# Shaping a minibinder against a CBS domain-containing protein

Target, a CBS domain-containing protein from Bacillaceae: MLQQVNQFRDEIMSKEIGTLIIPKKNVIVIRSKWNLEQALNKLIESGWSSVPVLNDQNEVEGTISKTLILEHARLERVPFYHDFQRKLVHDSMQSHVPTLSEDTLLRYGIELLVDWPYLPIVNKQKKFSGILTRRSVLDYLLKVFYEEVNE

Starting binder, 81 residues: NKVFKFFAKIIKKILEKQGENGFEDDDEVDEDLMKELKELIQEGKEEMKDDPELLEKYKELLEFLMEIVKKLMKSFKEKLQ

In silico complex, binder last:
């Protein structure tokens, strides 16, 4: 019985995160060469507080949020909406976000989710394939425990 | 297996309090969630109290689940503050 618990825990924590992601077709993304006005409008319309930023080759360059756009603009000491059409997402984005491959194990993904509410995920060609979220992990756990109840 | 039945209930309650996006959260909901989770956890212990091996299994799996939940819920809340 104790040995079965350890095996169950190990199976869960060794799952590859690529099977748990929200796939790219269901994720709002923004391009690094968009201006800040386009980005802010997209974020407001979508209701997402933060989204991945991709280059023209669909590689992850970072993330952008409403807070980053507005806070950076406040420091300019001019009406911040004047700069939004001229400044690019690349200039205001968070470029230090951890990006994980699809074959990363769940135990490692969970540790990064402590400080990052979601993580961009890439395939073997380093192209964006989706995101891992805190909810993605909880949904997976519910599925696993629910299936064991029904067995 | 009644052990997994309680874990499914616990996780389902957590998901009901989470936003659809999985990274938006309400601090007041977190406090109410903790009270509800404690009640569910105690209910499971009470139901299994007459089977020491099953109760021990429940407690070990509970520690595993709570470790994950504490990482995901605490960090999400702290990152928004």

The site is mostly helical. Target residues Phe8, Leu138, Leu141, Leu142 and Phe145 offer nonpolar surface, accompanied by charged Arg9, Glu111, Arg134 and Arg135. The binder meets it with helices 1, 3 and 4, while a loop reaches target Trp48 and Tyr118.

Every structure and binding outcome here is computed, not measured. Each candidate carries substitutions in the binder and is compared with the reference, the best design so far.

## The loop and its neighboring helices

Q: What happens when phenylalanines 23 and 76 both change to tryptophan?

A: Predicted affinity holds about level. Trp23 keeps target Trp48 and Tyr118 and adds Ile22, Ile131 and Thr133, while position 76 lets go of target Arg134. Binder Lys74 gains a salt bridge to target Asp115. The gains and the loss may offset each other.

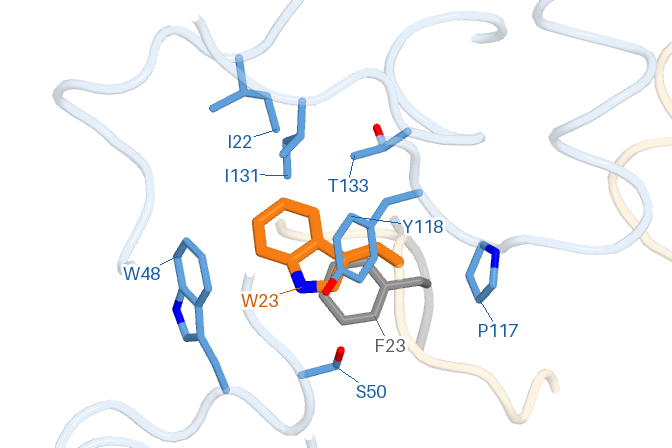
Phenylalanine 23 to tryptophan near target Trp48, Tyr118 and Ile131, with the old side chain gray, the new orange and target residues blue. In every panel, a dashed line is a polar contact in that particular model; some don't hold up in repeat predictions, and the text doesn't count them.

Q: How does isoleucine 11 to asparagine, with leucine 15 to phenylalanine, fare?

A: Predicted affinity falls. Ile11 lies against target Leu141, Leu142 and Phe145, whereas polar Asn11 only grazes Asp139 and Leu142. Position 15 gives up target Arg135, Leu138 and Leu142, keeping Asp139. The binder shifts, plausibly because the pair fits this leucine-rich surface poorly.

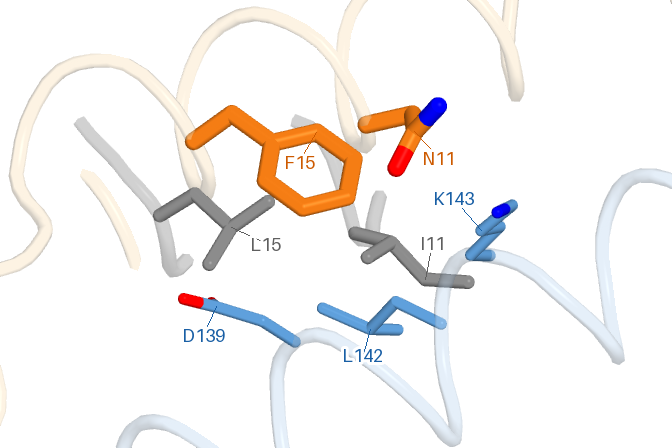
Leucine 15 to phenylalanine and isoleucine 11 to asparagine near target Asp139 and Leu142, with the old binder overlaid on the new pose.

Q: What about phenylalanine 76 to methionine alone?

A: It is predicted to be tolerated, without clear gain. Met76 loses the ring's contact with target Arg134, suggesting that this contact matters little.

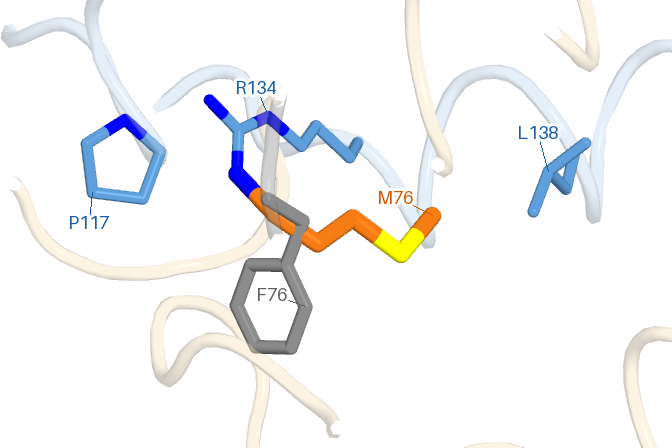
Phenylalanine 76 to methionine beside target Pro117, Arg134 and Leu138.

Q: What follows from glutamate 24 to aspartate and aspartate 25 to glutamate?

A: The pair comes out ahead in the prediction and becomes the reference. Glu24 only brushes target Ser49, and Asp24 brushes Trp48 and Pro117 too. Position 25, previously free, grazes target Arg134. Charge is unchanged, and such light contacts do not explain the gain.

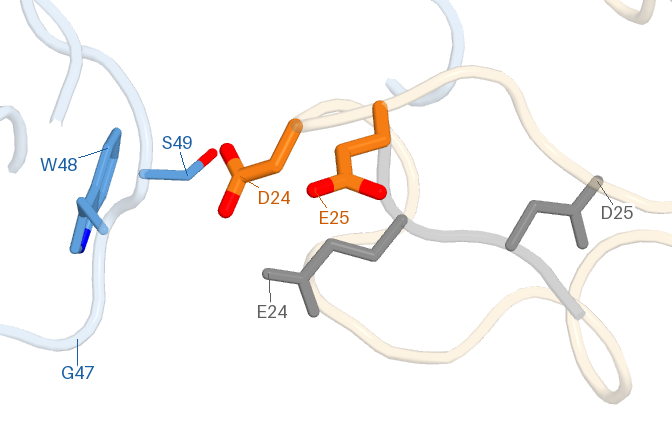
Glutamate 24 to aspartate and aspartate 25 to glutamate near target Trp48 and Ser49, with the old binder overlaid on the new pose.

## The nonpolar faces of helices 1 and 3

Q: How does the calculation treat phenylalanine 4 to tyrosine with isoleucine 68 to valine?

A: Predicted affinity hardly moves, so the reference stays. Tyr4 preserves the aromatic contacts with target Phe8 and Phe145. Shorter Val68 only skims target Ile110 and Leu141, where isoleucine rests firmly.

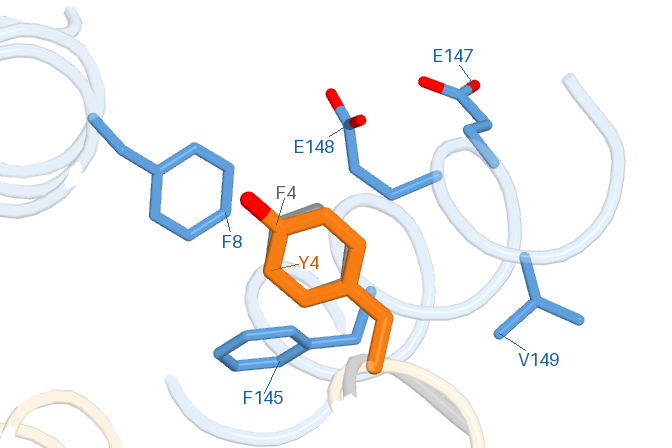
Phenylalanine 4 to tyrosine beside target Phe8, Phe145 and Glu148.

Q: What comes of leucine 15 to aspartate with phenylalanine 64 to isoleucine?

A: The pair is predicted to be severely damaging, and no reliable binding arrangement emerges. In the reference, Leu15 covers target Arg135, Leu138 and Leu142, and Phe64 covers target Arg9, Ile12 and Met13. A charge among leucines, the missing ring, or both could be responsible.

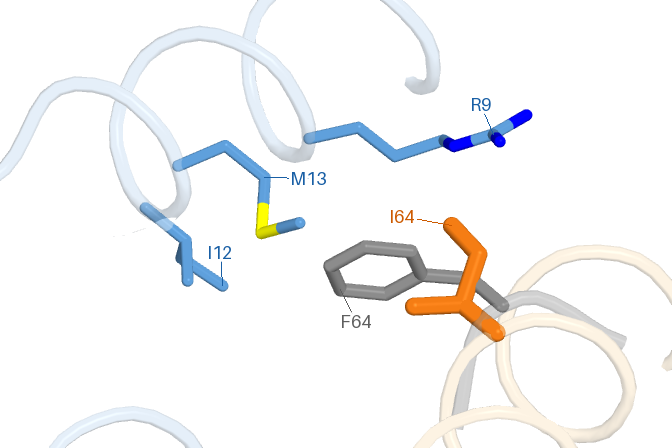
Phenylalanine 64 to isoleucine near target Arg9, Ile12 and Met13, with the candidate overlaid on the earlier pose.

Q: And aspartate 26 to serine with leucine 61 to phenylalanine?

A: The calculation disfavors them. Ser26 loses the salt bridge to target Arg134. Phe61 keeps target Val5 and Phe8 and adds Gln4, but binder Glu53 and Lys57 leave target Met1. Either the lost charge pair or the added bulk may be costly.

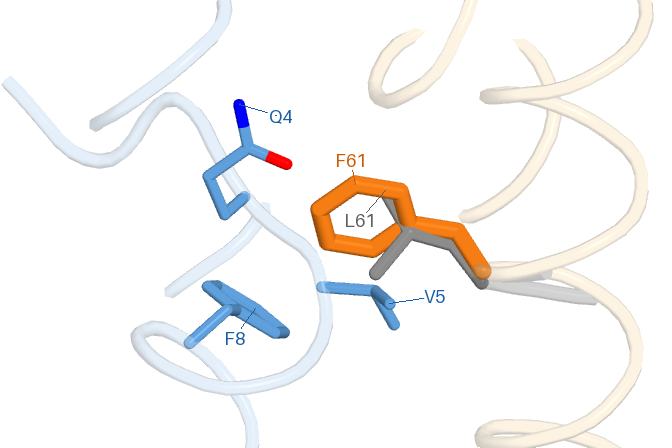
Leucine 61 to phenylalanine beside target Gln4, Val5 and Phe8.

Q: What does isoleucine 11 to valine do?

A: It is expected to enhance affinity, and it joins the reference. Val11 keeps target Leu142 and Phe145 and trades Leu141 for Leu138, while binder Leu65 now reaches target Phe145. A smaller side chain that stays nonpolar may let both helices settle more snugly.

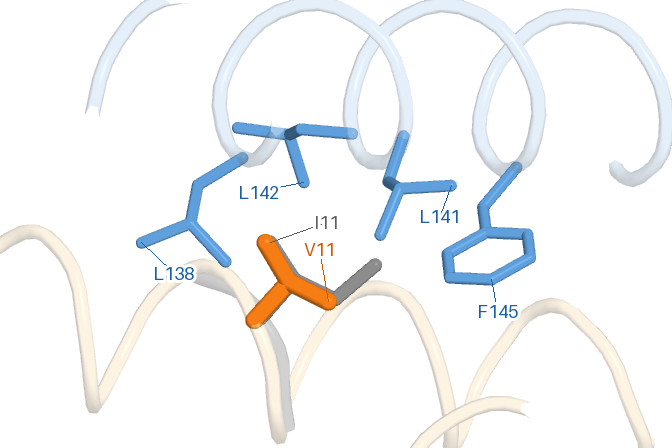
Isoleucine 11 to valine among target Leu138, Leu141, Leu142 and Phe145.

Q: What is the effect of alanine 8 to aspartate?

A: Predicted affinity falls sharply. Ala8 touches target Tyr146, whereas Asp8 merely grazes Leu142, and binder Phe4 leaves target Phe8, Phe145 and Glu148 for Tyr146. A carboxylate is costly to remove from water, so it probably unsettles this nonpolar patch.

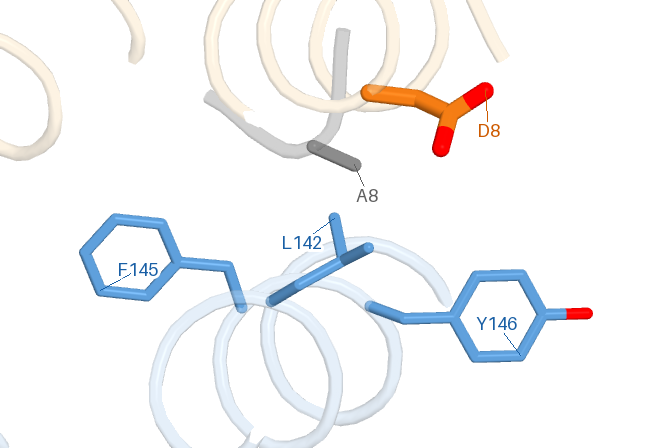
Alanine 8 to aspartate near target Leu142, Phe145 and Tyr146.

## Polar contacts and the packing around them

Q: How does aspartate 24 to valine compare?

A: It comes out behind in the prediction. In the current reference, Asp24 hydrogen-bonds to target Ser49 and the backbone of Ser49 and Ser50. Valine's side chain cannot do this, and Val24 instead meets target Arg134 through packing and a backbone hydrogen bond. Binder Asp26 loses its salt bridge to that arginine, suggesting a displaced loop.

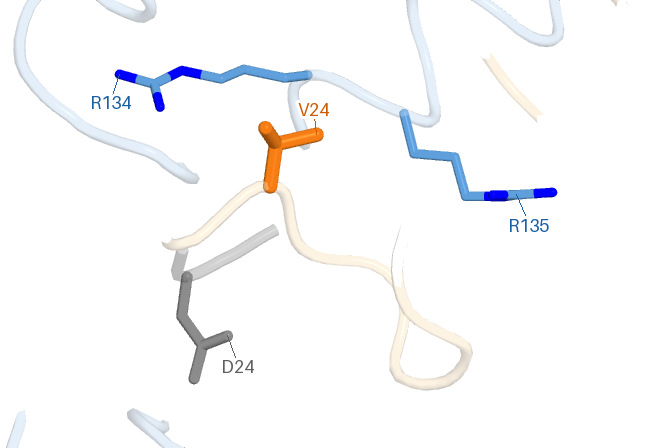
Aspartate 24 to valine near target Arg134 and Arg135, with the old binder overlaid on the new pose.

Q: What results from valine 11 to leucine with isoleucine 68 to phenylalanine?

A: They are expected to reduce affinity greatly, and the modelled placement becomes unreliable. Val11 sits against target Leu138, Leu142 and Phe145, and Ile68 against target Ile110 and Leu141. Both replacements are larger, so crowding is plausible, though neither is tested alone.

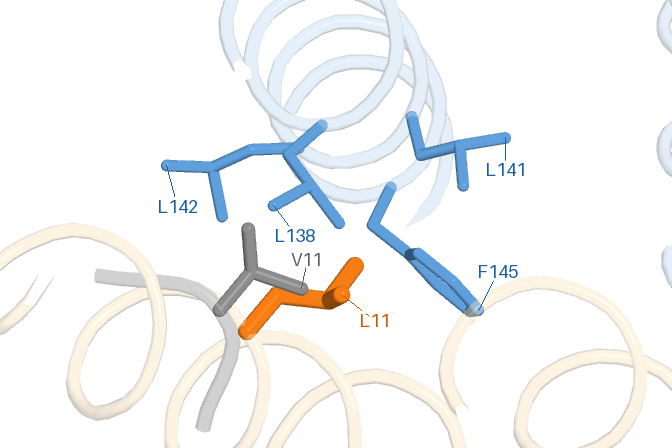
Valine 11 to leucine among target Leu138, Leu141, Leu142 and Phe145.

Q: Where do leucine 15 to phenylalanine and aspartate 24 to glutamate lead?

A: The calculation strongly disfavors this candidate. Phe15 retains target Arg135 but loses Leu138 and Leu142. Glu24 gives up the serine hydrogen bonds and just brushes target Pro117. Each keeps its general chemistry, so shape and length appear to matter.

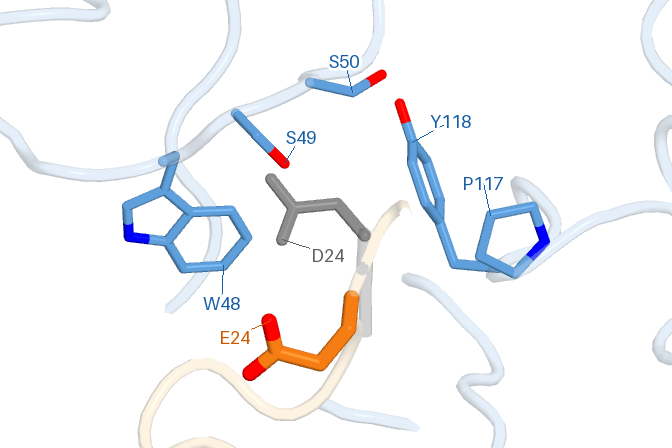
Aspartate 24 to glutamate near target Ser49, Ser50 and Pro117.

Q: What about aspartate 24 to glycine with phenylalanine 64 to leucine?

A: Predicted affinity falls steeply. Gly24 keeps only a backbone hydrogen bond to target Ser49. Leu64 still touches target Arg9 but no longer Ile12 or Met13. Both remove side-chain atoms from the interface, and either could account for the loss.

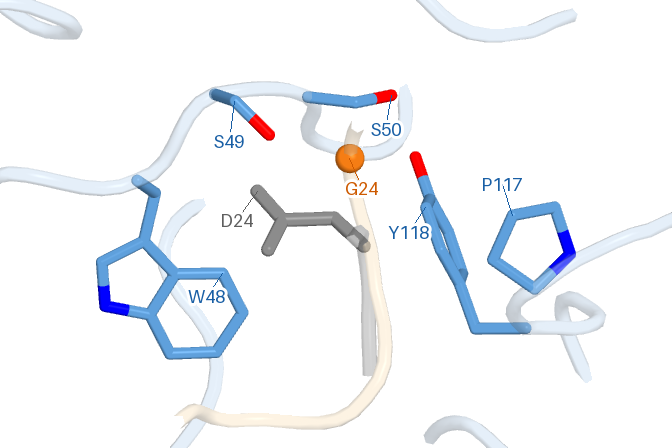
Aspartate 24 to glycine near target Ser49, Ser50 and Tyr118.

Q: How are asparagine 21 to glycine and glutamate 53 to threonine received?

A: They are predicted to be tolerated, leaving the reference in place. Gly21 drops faint contacts with target Gly47 and Trp48, and Thr53 touches target Met1 as glutamate does. Both positions seem peripheral.

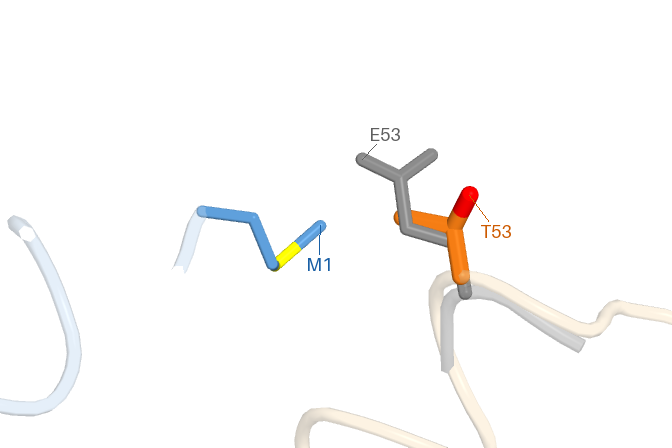
Glutamate 53 to threonine beside target Met1.

Q: What happens with aspartate 26 to leucine and lysine 71 to glutamate?

A: This candidate comes out far behind in the prediction. Leu26 replaces the salt bridge to target Arg134 with packing against Arg134, Arg135 and Leu138. Position 71 loses its bridge to target Glu111, which glutamate would tend to repel, and keeps only Val114. The added packing apparently cannot replace the charge pairing.

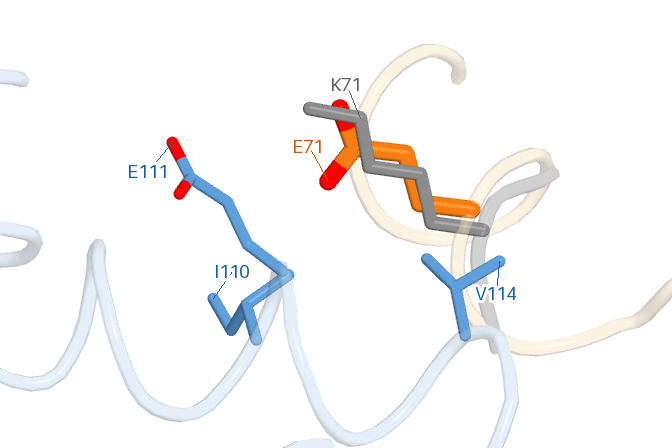
Lysine 71 to glutamate near target Ile110, Glu111 and Val114.

## Along helix 1 and its partners

Q: How does leucine 15 to methionine fare with aspartate 24 to histidine?

A: The pair is expected to reduce affinity. Met15 keeps target Leu138 and Leu142, adds Asp139 and meets Arg135 through a backbone hydrogen bond. His24 loses the serine hydrogen bonds and only skims target Ser49 and Pro117. The loop looks more disturbed, but the effects cannot be separated.

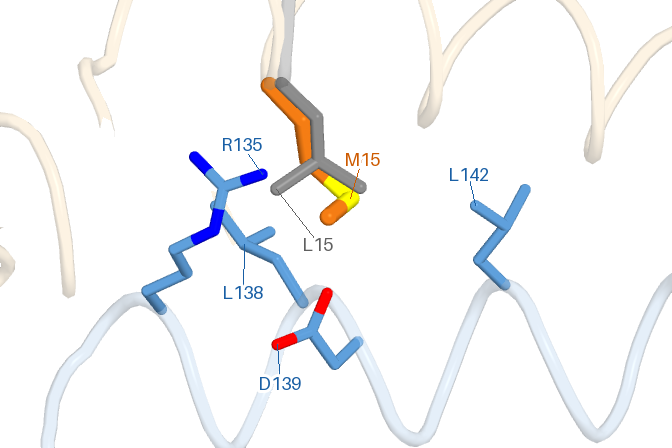
Leucine 15 to methionine among target Arg135, Leu138, Asp139 and Leu142.

Q: And leucine 15 to alanine alone?

A: Predicted affinity falls. Ala15 keeps target Arg135 and Leu138 but misses Leu142. Binder Lys12 picks up that leucine, while binder Leu65 loses target Phe145. A methyl group probably underfills the space that leucine occupies.

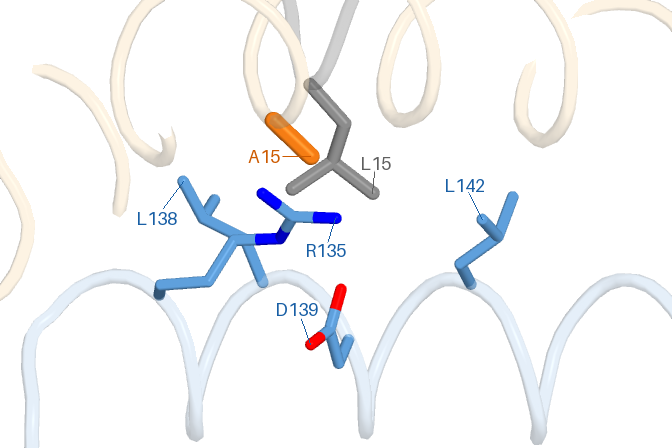
Leucine 15 to alanine among target Arg135, Leu138, Asp139 and Leu142.

Q: What follows from phenylalanine 4 to alanine with phenylalanine 64 to methionine?

A: They are predicted to be highly damaging. Ala4 loses target Phe8 and Phe145, touching only Glu148 and Val149. Met64 keeps target Arg9 but loses Ile12 and Met13. Broad rings seem to suit these surfaces, though their individual shares are unknown.

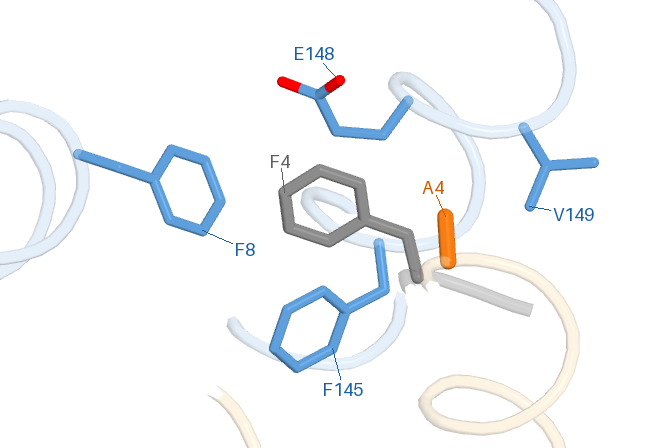
Phenylalanine 4 to alanine near target Phe8, Phe145, Glu148 and Val149.

Q: What comes of alanine 8 to isoleucine with leucine 61 to isoleucine?

A: Predicted affinity rises, and both enter the reference. Where Ala8 touches only target Tyr146, Ile8 also reaches Leu142, Phe145 and Val149. Ile61 keeps target Val5 but loses Phe8. Binder Lys12 gains a hydrogen bond to target Tyr146, while binder Asp24 loses its bonds to target Ser49. Fuller nonpolar packing at position 8 is a plausible cause, but is not isolated.

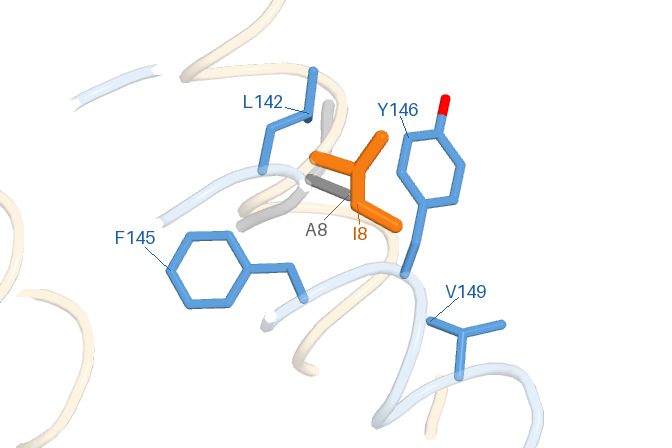
Alanine 8 to isoleucine among target Leu142, Phe145, Tyr146 and Val149.

## The whole interface

The best design carries Ile8, Val11, Asp24, Glu25 and Ile61. It has a confidently modelled interface and comes out far ahead of the start in the prediction.

Its sequence: NKVFKFFIKIVKKILEKQGENGFDEDDEVDEDLMKELKELIQEGKEEMKDDPELLEKYKEILEFLMEIVKKLMKSFKEKLQ

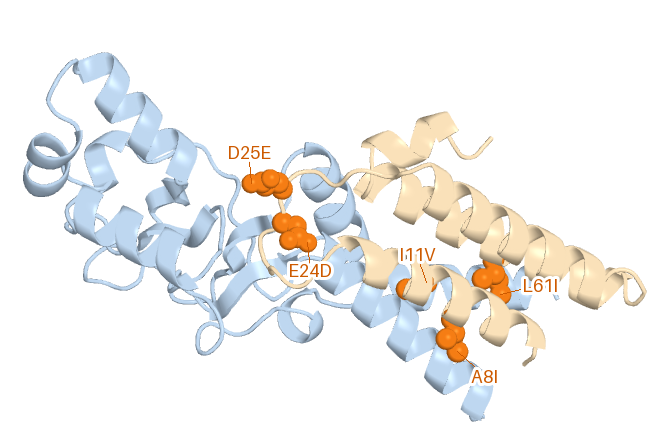
The final complex, with the target pale blue, the binder pale orange and side chains that differ from the start as orange spheres.

The predictions favor well-sized nonpolar side chains against the target helix running from Leu138 to Val149: an aromatic ring at binder position 4, isoleucine at 8, valine at 11 and leucine at 15. On helix 3, they favor keeping Phe64 against target Ile12 and Met13, with modest aliphatic residues at 61 and 68, although that evidence comes from paired substitutions.

Around this core, the calculations prefer binder Asp26 opposite target Arg134 and binder Lys71 opposite target Glu111, again judging from pairs. Aspartate is the favored choice at binder position 24, though its bonds to target Ser49 do not persist in the best design. Binder positions 21, 23, 53 and 76 appear more forgiving.

The predictions argue against charged or polar residues at binder positions 8, 11 and 15, extra bulk at 11 and 68, a much smaller or bulkier residue at 15, and removing the rings at 4 and 64 or the salt bridges at 26 and 71.